User: The target is the LPS-assembly lipoprotein LptE from Pseudomonadota: MLLKKYQRLFLLLLSLCVMNACGFKPRGALALSDEYSPVYIQQNNMFELARDIKRVLLSNKVSVAESKQSSKIQLTLITDARERRVLSVDANGRAREYLLTYKVRFSIQNNTSTIKAELAESKSNEYTIALTRSLLFDPDAVLAASTESDILYKDMRRDAARSILLKLQALSKPTRS

The starting design is a 78-residue minibinder: SNMRVILITRDKRTGRPDSLVIELNNDDEDIAVDFAKSVVRQREGSDDEPDEEIDDEGNKILRYNIGDRDYIIYIIRQ

Backbone model:
């Protein structure tokens, strides 16, 4: 009698978890339409950023082209750059906080004439993204600070990749829905 | 002219800020607002709407309070 009661409670709890998961709005709904896919990624020596962008595109059901000629959209990665700046110092003049910056310059070009409205609205195809993170520096744990710095730069690079997808999606939206 | 989005987010527990700055090479404020909202939606997995206000210079400001994070987003016309 009590086992059947706990069995029903467990099944009820499982069904609540499933219902909450099914009510979730997927972030993948940010995918580009077929008119703006596939995307060609042009880059020089930005292999990690390009890989992260490709992963983000594919996970959002956006095809990646092997060449400019087979693409609807060309994404050109111009530069990426890491910067570090001191935010605060201790009483001895040693850094206590750093601002880590990751900057990406890129351009987006439409390779088809059927998307003329998007071209007419863009006066410049170049864009800049800058992301920052604060790093608390512990002078007694320099190796741990270096490891945290590497993690923060990877996180910013992945955020840049996601932001580039969101930018592509914003450009692909019609001015009148 | 172009729109610039400056997004600043803070973990309420630690007070640590993060930022995103992007220049949108068009002057459509609605596109910039939609972009800013999409960043928060992607990061938080939430459909919450921001509180909107306008500063003394006419720039739109979006504010979110979602779980353990605050967002303030400046939509600036260059």
């Amino acid at each position: 009698m009590l086992l059947k009661k706990y069995q029903r409670l467990f099944l009820l709890l499982l069904s609540l978890c499933v219902m909450n998961a099914c009510g979730f709005k997927p972030r993948g709904a940010l995918a580009l339409s077929d008119e703006y896919s596939p995307v060609y990624i042009q880059q020089n020596n930005m292999f990690e950023l390009a890989r992260d962008i490709k992963r983000v595109l594919l996970s959002n059901k956006v095809s990646v082209a092997e060449s400019k000629q087979s693409s609807k959209i060309q994404l050109t990665l111009i530069t990426d750059a890491r910067e570090r700046r001191v935010l605060s110092v201790d009483a001895n003049g040693r850094a206590r906080e750093y601002l880590l910056t990751y900057k990406v310059r890129f351009s987006i070009q439409n390779n088809t004439s059927t998307i003329k409205a998007e071209l007419a609205e863009s006066k410049s195809n170049e864009y800049t993204i800058a992301l920052t993170r604060s790093l608390l520096f512990d002078p007694d744990a320099v190796l741990a600070a270096s490891t945290e710095s590497d993690i923060l730069y990877k996180d910013m690079r992945r955020d840049a990749a996601r932001s580039i997808l969101l930018k592509l999606q914003a450009l692909s939206k019609p001015t009148r829905s | 002219s172009n729109m610039r989005v400056i997004l600043i987010t803070r973990d309420k527990r630690t007070g640590r800020p993060d930022s995103l700055v992007i220049e949108l090479n068009n002057d459509d404020e609605d596109i910039a607002v939609d972009f800013a909202k999409s960043v928060v939606r992607q990061r938080e997995g939430s459909d919450d709407e921001p509180d909107e206000e306008i500063d003394d210079e006419g720039n739109k400001i979006l504010r979110y309070n979602i779980g353990d994070r605050d967002y303030i987003i400046y939509i600036i016309r260059q």

Where do they meet?

Advisor: The binder's second strand pairs with a target strand through backbone hydrogen bonds to Ala130 and Thr132. The binder's following loop lies by target Glu126 and Tyr127, and its first helix rests against the target helix bearing Asp159, Leu166 and Lys167. Every structure and outcome here reflects a computed view of the interface, not a laboratory measurement. Each variant is compared with the parent, meaning the best design so far.

User: If we swap in Asp18Tyr, does the binder hold onto the target any differently?

Advisor: Yes, it is predicted to lose much of its hold. In the parent, Asp18 on the second strand lies against target Arg133 and forms a salt bridge with it. The variant cannot be placed reliably on the target, so its contacts are unknown. Trading a small, complementary charge for a bulky neutral ring is a plausible cause. The starting design remains the parent.

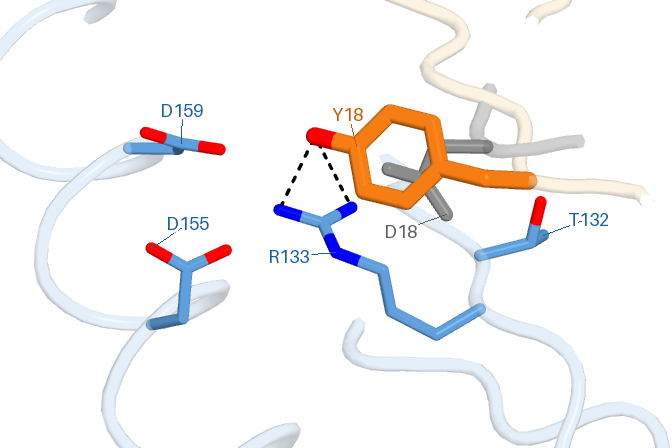
Asp18Tyr, with the old side chain in gray, the new one in orange, and target Thr132, Arg133, Asp155 and Asp159 in blue. Only one of the repeated predictions is pictured each time, with dashes for its possible hydrogen bonds; a bond that most other predictions lack is treated as absent in the text.

User: I'm worried Asn25Pro might wreck binding. Should I be?

Advisor: No, it is predicted to enhance binding. Binder Asn25, in the loop, hydrogen-bonds to the backbone of target Glu126 and touches Tyr127. Proline gives up that bond but rests against target Ser124 as well as Tyr127, and binder Asp27 gains a salt bridge to target Lys167. Proline's rigid ring may steady the loop in a useful shape. This variant becomes the parent.

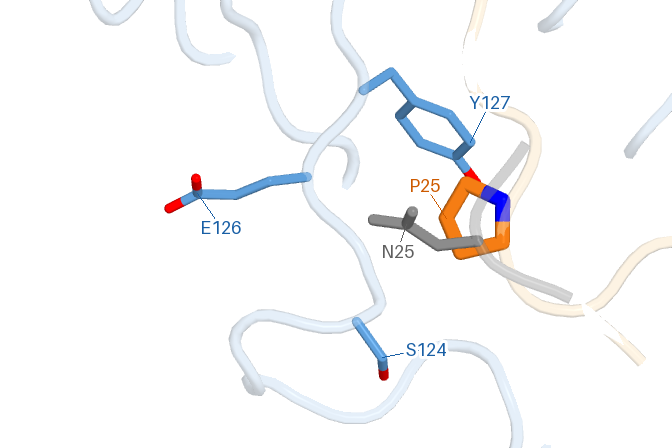
Asn25Pro beside target Ser124, Glu126 and Tyr127.

User: Tighter or looser binding after Asn26His?

Advisor: Much looser, by the prediction. Asn26 in the binder's loop hydrogen-bonds to target Asn125, whereas histidine leans on target Glu118. The bridge from binder Asp27 to target Lys167 also disappears, suggesting that the larger ring disturbs the neighboring part of the loop. Asn26 stays.

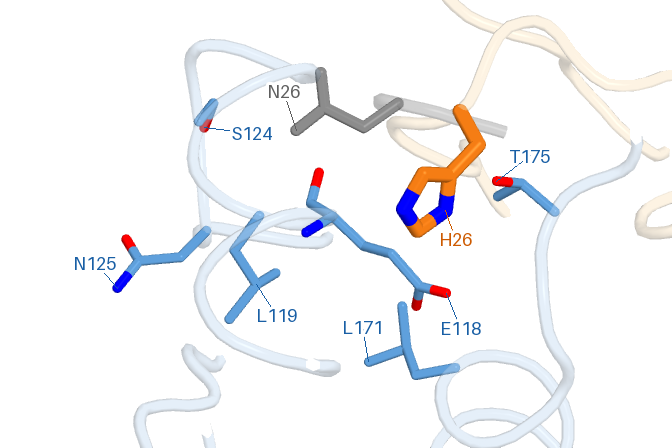
Asn26His with target residues including Glu118, Ser124 and Asn125.

User: Can you tell me whether Arg16Tyr damages the interface?

Advisor: Yes, predicted binding suffers. Arg16, on the binder's second strand, only grazes target Ser134, Leu136 and Glu148, and tyrosine brushes just the first two. Such faint contacts do not clearly explain the decline. The parent keeps arginine.

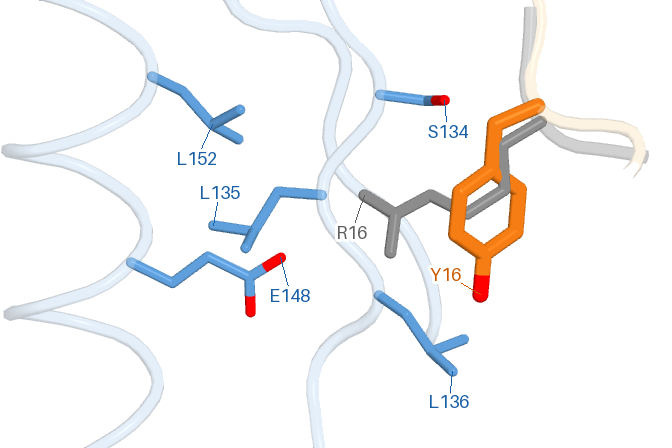
Arg16Tyr with target residues including Ser134, Leu136 and Glu148.

User: Does the binder hold on any differently with Arg16Val+Phe35Val?

Advisor: Yes, its modelled hold is far weaker. In the parent, Arg16 makes only glancing contact, while Phe35 on the first helix sits against target Leu166 and Lys167. No dependable bound arrangement emerges for the variant. Valine may be too short to fill the ring's place between the helices, but the effects of the two changes cannot be separated. Neither is kept.

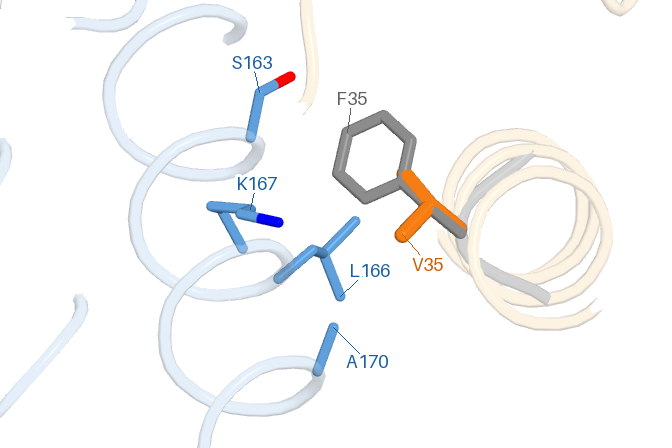
Phe35Val, overlaid on the parent's pose, with target Ser163, Leu166, Lys167 and Ala170.

User: Should I worry that Asp27Glu might spoil binding?

Advisor: No, it is expected to improve binding greatly. Both acids at this binder loop position form a salt bridge with target Lys167, so the type of contact is unchanged. Glutamate is one methylene group longer, which may let it meet the lysine with better geometry or less strain on the loop. Glu27 joins Pro25 in the parent.

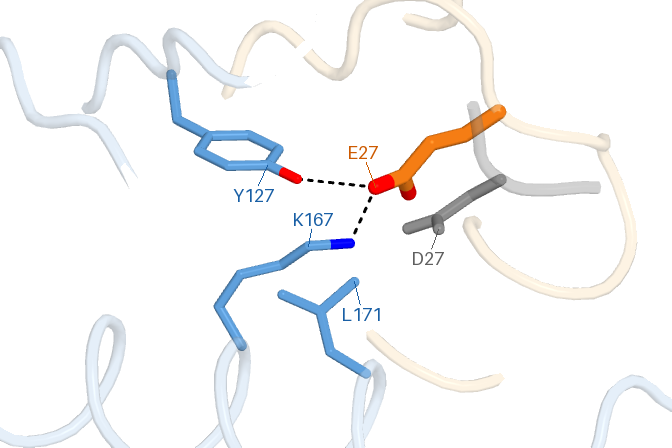
Asp27Glu near target Tyr127, Lys167 and Leu171.

User: Is binding tighter or looser with Phe35Leu?

Advisor: Neither, really, in the prediction. Leucine on the binder's first helix nestles against target Leu166 and Lys167, as phenylalanine does. A sizeable hydrophobic side chain therefore seems sufficient here, even without an aromatic ring. With no clear gain, the parent keeps Phe35.

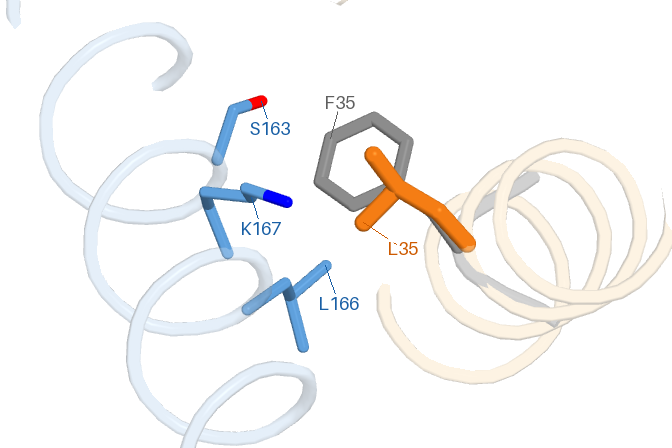
Phe35Leu facing target Ser163, Leu166 and Lys167.

User: Would Glu27Gln damage the interface?

Advisor: Yes, binding is expected to suffer. Glutamine in the binder's loop still reaches target Lys167, but a hydrogen bond replaces the salt bridge. Because the two side chains are nearly the same size, the comparison suggests that the negative charge itself matters. Glu27 stays.

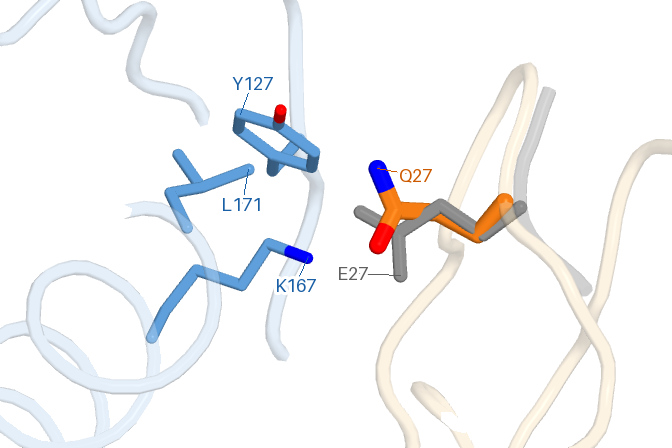
Glu27Gln alongside target Tyr127, Lys167 and Leu171.

User: If we put in Leu24Tyr, does the binder's hold change?

Advisor: Yes, it is predicted to hold far less well. At the end of the binder's second strand, either residue lies against target Tyr127 and Lys167. Elsewhere, binder Ile31 and Phe35 gain contact with target Ala170 and Ser163, respectively. However, binder Arg16 loses a hydrogen bond to the backbone of target Ser134, and binder Glu23 stops resting on target Thr128. The bulkier ring may shift how the whole strand sits. The change is dropped.

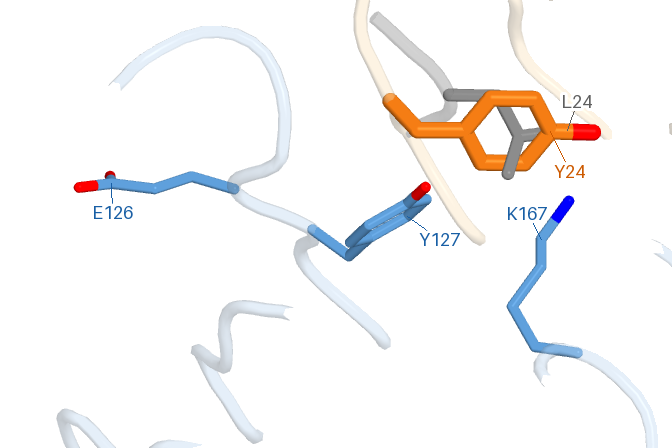
Leu24Tyr next to target Glu126, Tyr127 and Lys167.

User: Is there reason to fear that Leu20Tyr hurts binding?

Advisor: No, it seems to leave predicted binding alone. Leu20 on the binder's second strand touches target Leu131. Tyrosine keeps that contact, extends to target Ile129 and Ser163, and hydrogen-bonds to the serine. Meanwhile, binder Arg16 loses its bond to the backbone of target Ser134, so gains and losses may cancel. Leu20 is retained.

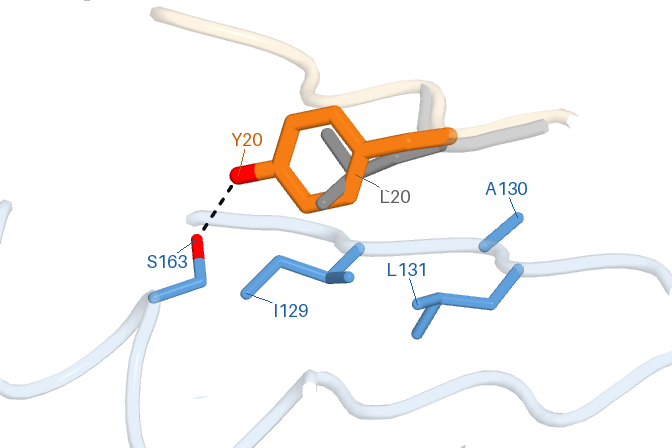
Leu20Tyr among target Ile129, Ala130, Leu131 and Ser163.

User: Tighter or looser after Asp47Ala?

Advisor: Neither, as modelled. This binder loop position makes no lasting contact with the target as aspartate or as alanine, which probably explains why removing the charge matters so little. The parent is unchanged.

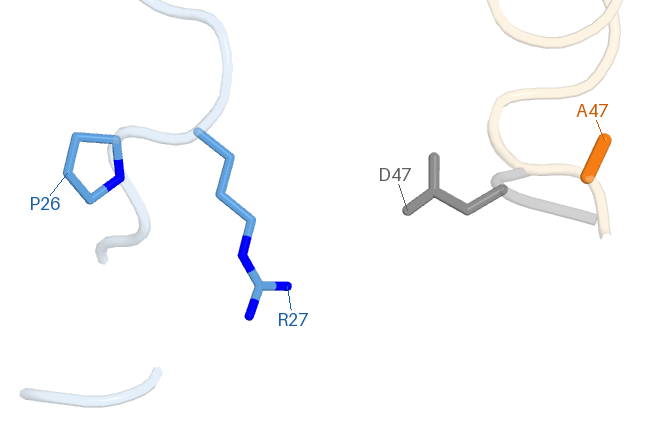
Asp47Ala shown with target Pro26 and Arg27.

User: Could you say whether Glu23Thr harms the interface?

Advisor: Binding is predicted to hold steady. Position 23 on the binder's second strand pairs with target Thr128 through backbone atoms, which threonine supplies equally well. Glutamate's packing against that residue is lost, while binder Pro25 picks up contact with target Asn125. The backbone bond appears to be what counts. Glu23 stays.

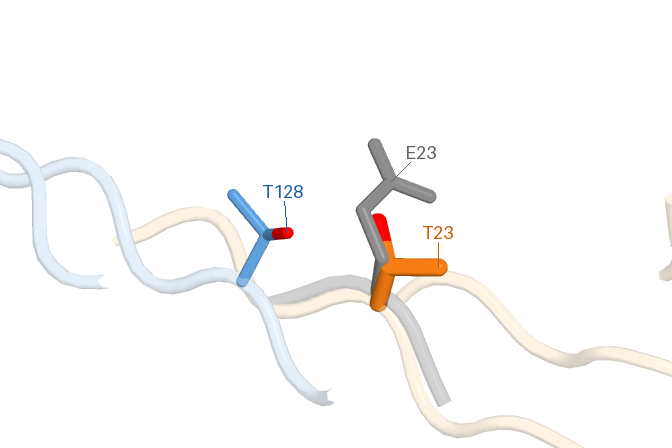
Glu23Thr opposite target Thr128.

User: With Pro25Ala, does the binder grip the target any differently?

Advisor: Yes, its predicted grip is far weaker. Pro25 in the binder's loop sits against target Ser124, Glu126 and Tyr127, whereas alanine only skims Asn125, Glu126 and Tyr127. Binder Glu23 also loses its packing against target Thr128. The ring probably provides both contact surface and a backbone constraint that alanine lacks. The parent keeps proline.

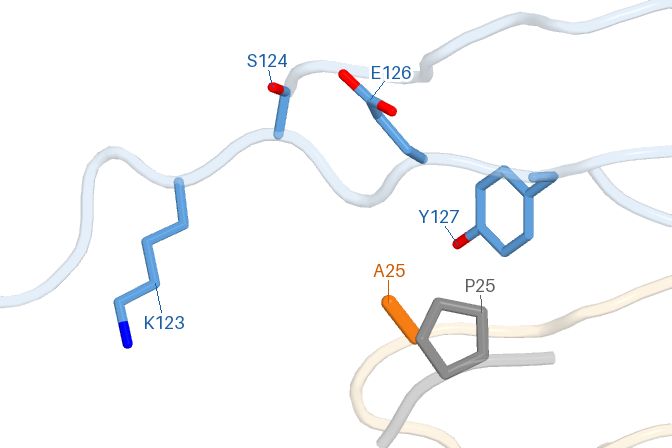
Pro25Ala beside target Lys123, Ser124, Glu126 and Tyr127.

User: Should I be concerned that Ser19Thr+Leu24Ser might ruin binding?

Advisor: No, the pair is predicted to strengthen it. Both changes lie on the binder's second strand. Thr19 preserves serine's hydrogen bonds to target Thr132, and its branched side chain generally suits strands. Ser24 still touches target Tyr127, but hydrogen-bonds to Lys167 where leucine simply lies against it.

Binder Pro25 also gains contact with target Asn125, and binder Ile31 with target Ala170 and Leu171, while binder Gln42 loses its packing against target Arg162. A smaller residue at 24 may let the loop and helix settle closer, though neither change can be credited alone. Both pass into the parent.

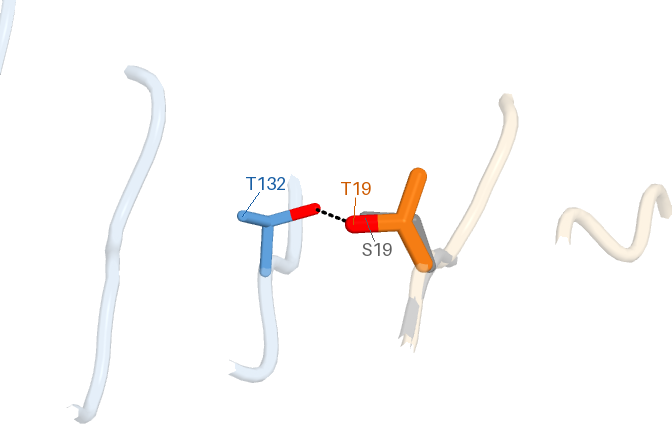
Ser19Thr opposite target Thr132.

User: Tighter or looser binding with Arg16Glu+Arg43Met?

Advisor: Neither, by the prediction. On the binder's second strand, Arg16 rests against target Leu136, while glutamate hydrogen-bonds to target Ser134 but comes near another negative charge, target Glu97. On the binder's first helix, Arg43 forms a salt bridge with target Asp159 yet sits close to positively charged target Arg133. Methionine makes no persistent contact, removing both attraction and repulsion. Binder Leu20 also loses touch with target Ile129. These trade-offs may balance out, and neither change is kept.

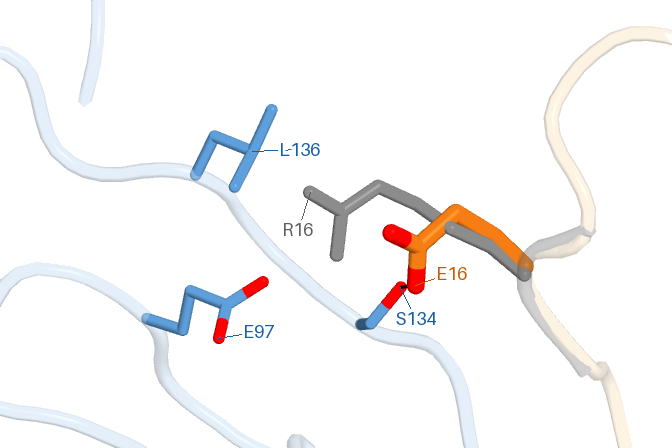
Arg16Glu near target Glu97, Ser134 and Leu136.

User: Can you tell me whether Asp34Asn+Arg43Gln damages the interface?

Advisor: Binding is expected to hold. Both changes remove a charge from the binder's first helix. Asp34 only brushes target Ala170 and Lys173, and Arg43 lies between attraction to target Asp159 and repulsion from target Arg133. Neither replacement engages the target consistently. Binder Thr19 loses one hydrogen bond to target Thr132, and binder Leu20 its contact with target Ile129. Together with the previous variant, this suggests that Arg43 offers little net benefit. The parent stays as it is.

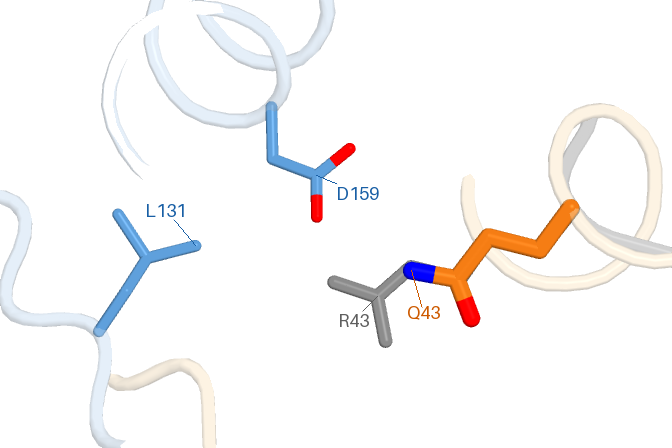
Arg43Gln with target Leu131 and Asp159.

User: If we swap in Glu23Trp, does the binder hold on any differently?

Advisor: Not really; its computed hold is about the same. Tryptophan keeps the binder strand's backbone bond to target Thr128 and also lies across target Thr128 and Ala130. That extra surface brings no clear gain. With glutamate, threonine and tryptophan faring alike, this position seems to act mainly through its backbone. Glu23 is retained.

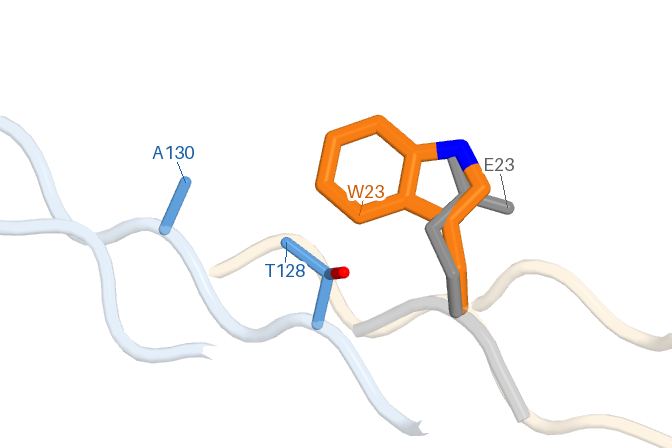
Glu23Trp alongside target Thr128 and Ala130.

User: Which design comes out best overall?

Advisor: The one carrying Ser19Thr+Leu24Ser+Asn25Pro+Asp27Glu. It is predicted to bind far better than the starting design, and its interface is modelled with confidence.

Its sequence is: SNMRVILITRDKRTGRPDTLVIESPNEDEDIAVDFAKSVVRQREGSDDEPDEEIDDEGNKILRYNIGDRDYIIYIIRQ

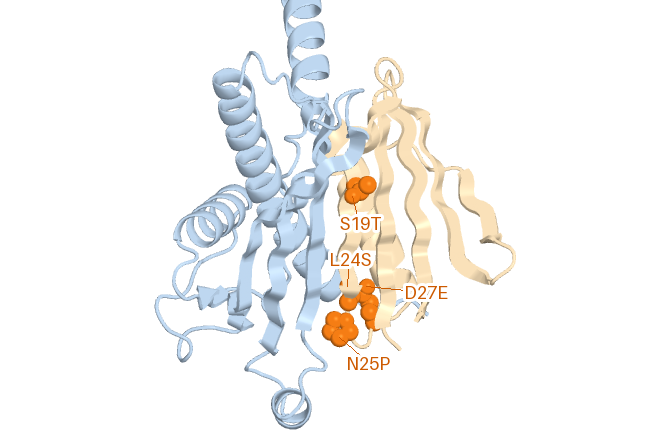
The whole final complex, with the target in pale blue, the binder in pale orange, and the side chains that differ from the start as orange spheres.

User: What does this target want from a binder?

Advisor: The predictions favor a strand whose backbone pairs with target Thr128, Ala130 and Thr132, here through binder positions 23, 21 and 19. Along that strand, they favor aspartate at 18 facing target Arg133, and leucine or tyrosine at 20 over target Leu131. Serine at binder position 24 does well in combination with threonine at 19.

The binder's loop is especially sensitive. The preferred residues are proline at 25 against target Tyr127, asparagine at 26, and glutamate at 27, where both length and charge appear to matter for meeting target Lys167. On the binder's helix, a sizeable hydrophobic residue at 35 covers target Leu166 and Lys167, flanked by binder Ile31 and Val39.

The predictions argue against tyrosine at binder positions 16, 18 or 24, alanine at 25, histidine at 26, glutamine at 27, and valines at 16 and 35 together. They leave more freedom for the binder's side chains at 23, 34, 43 and 47.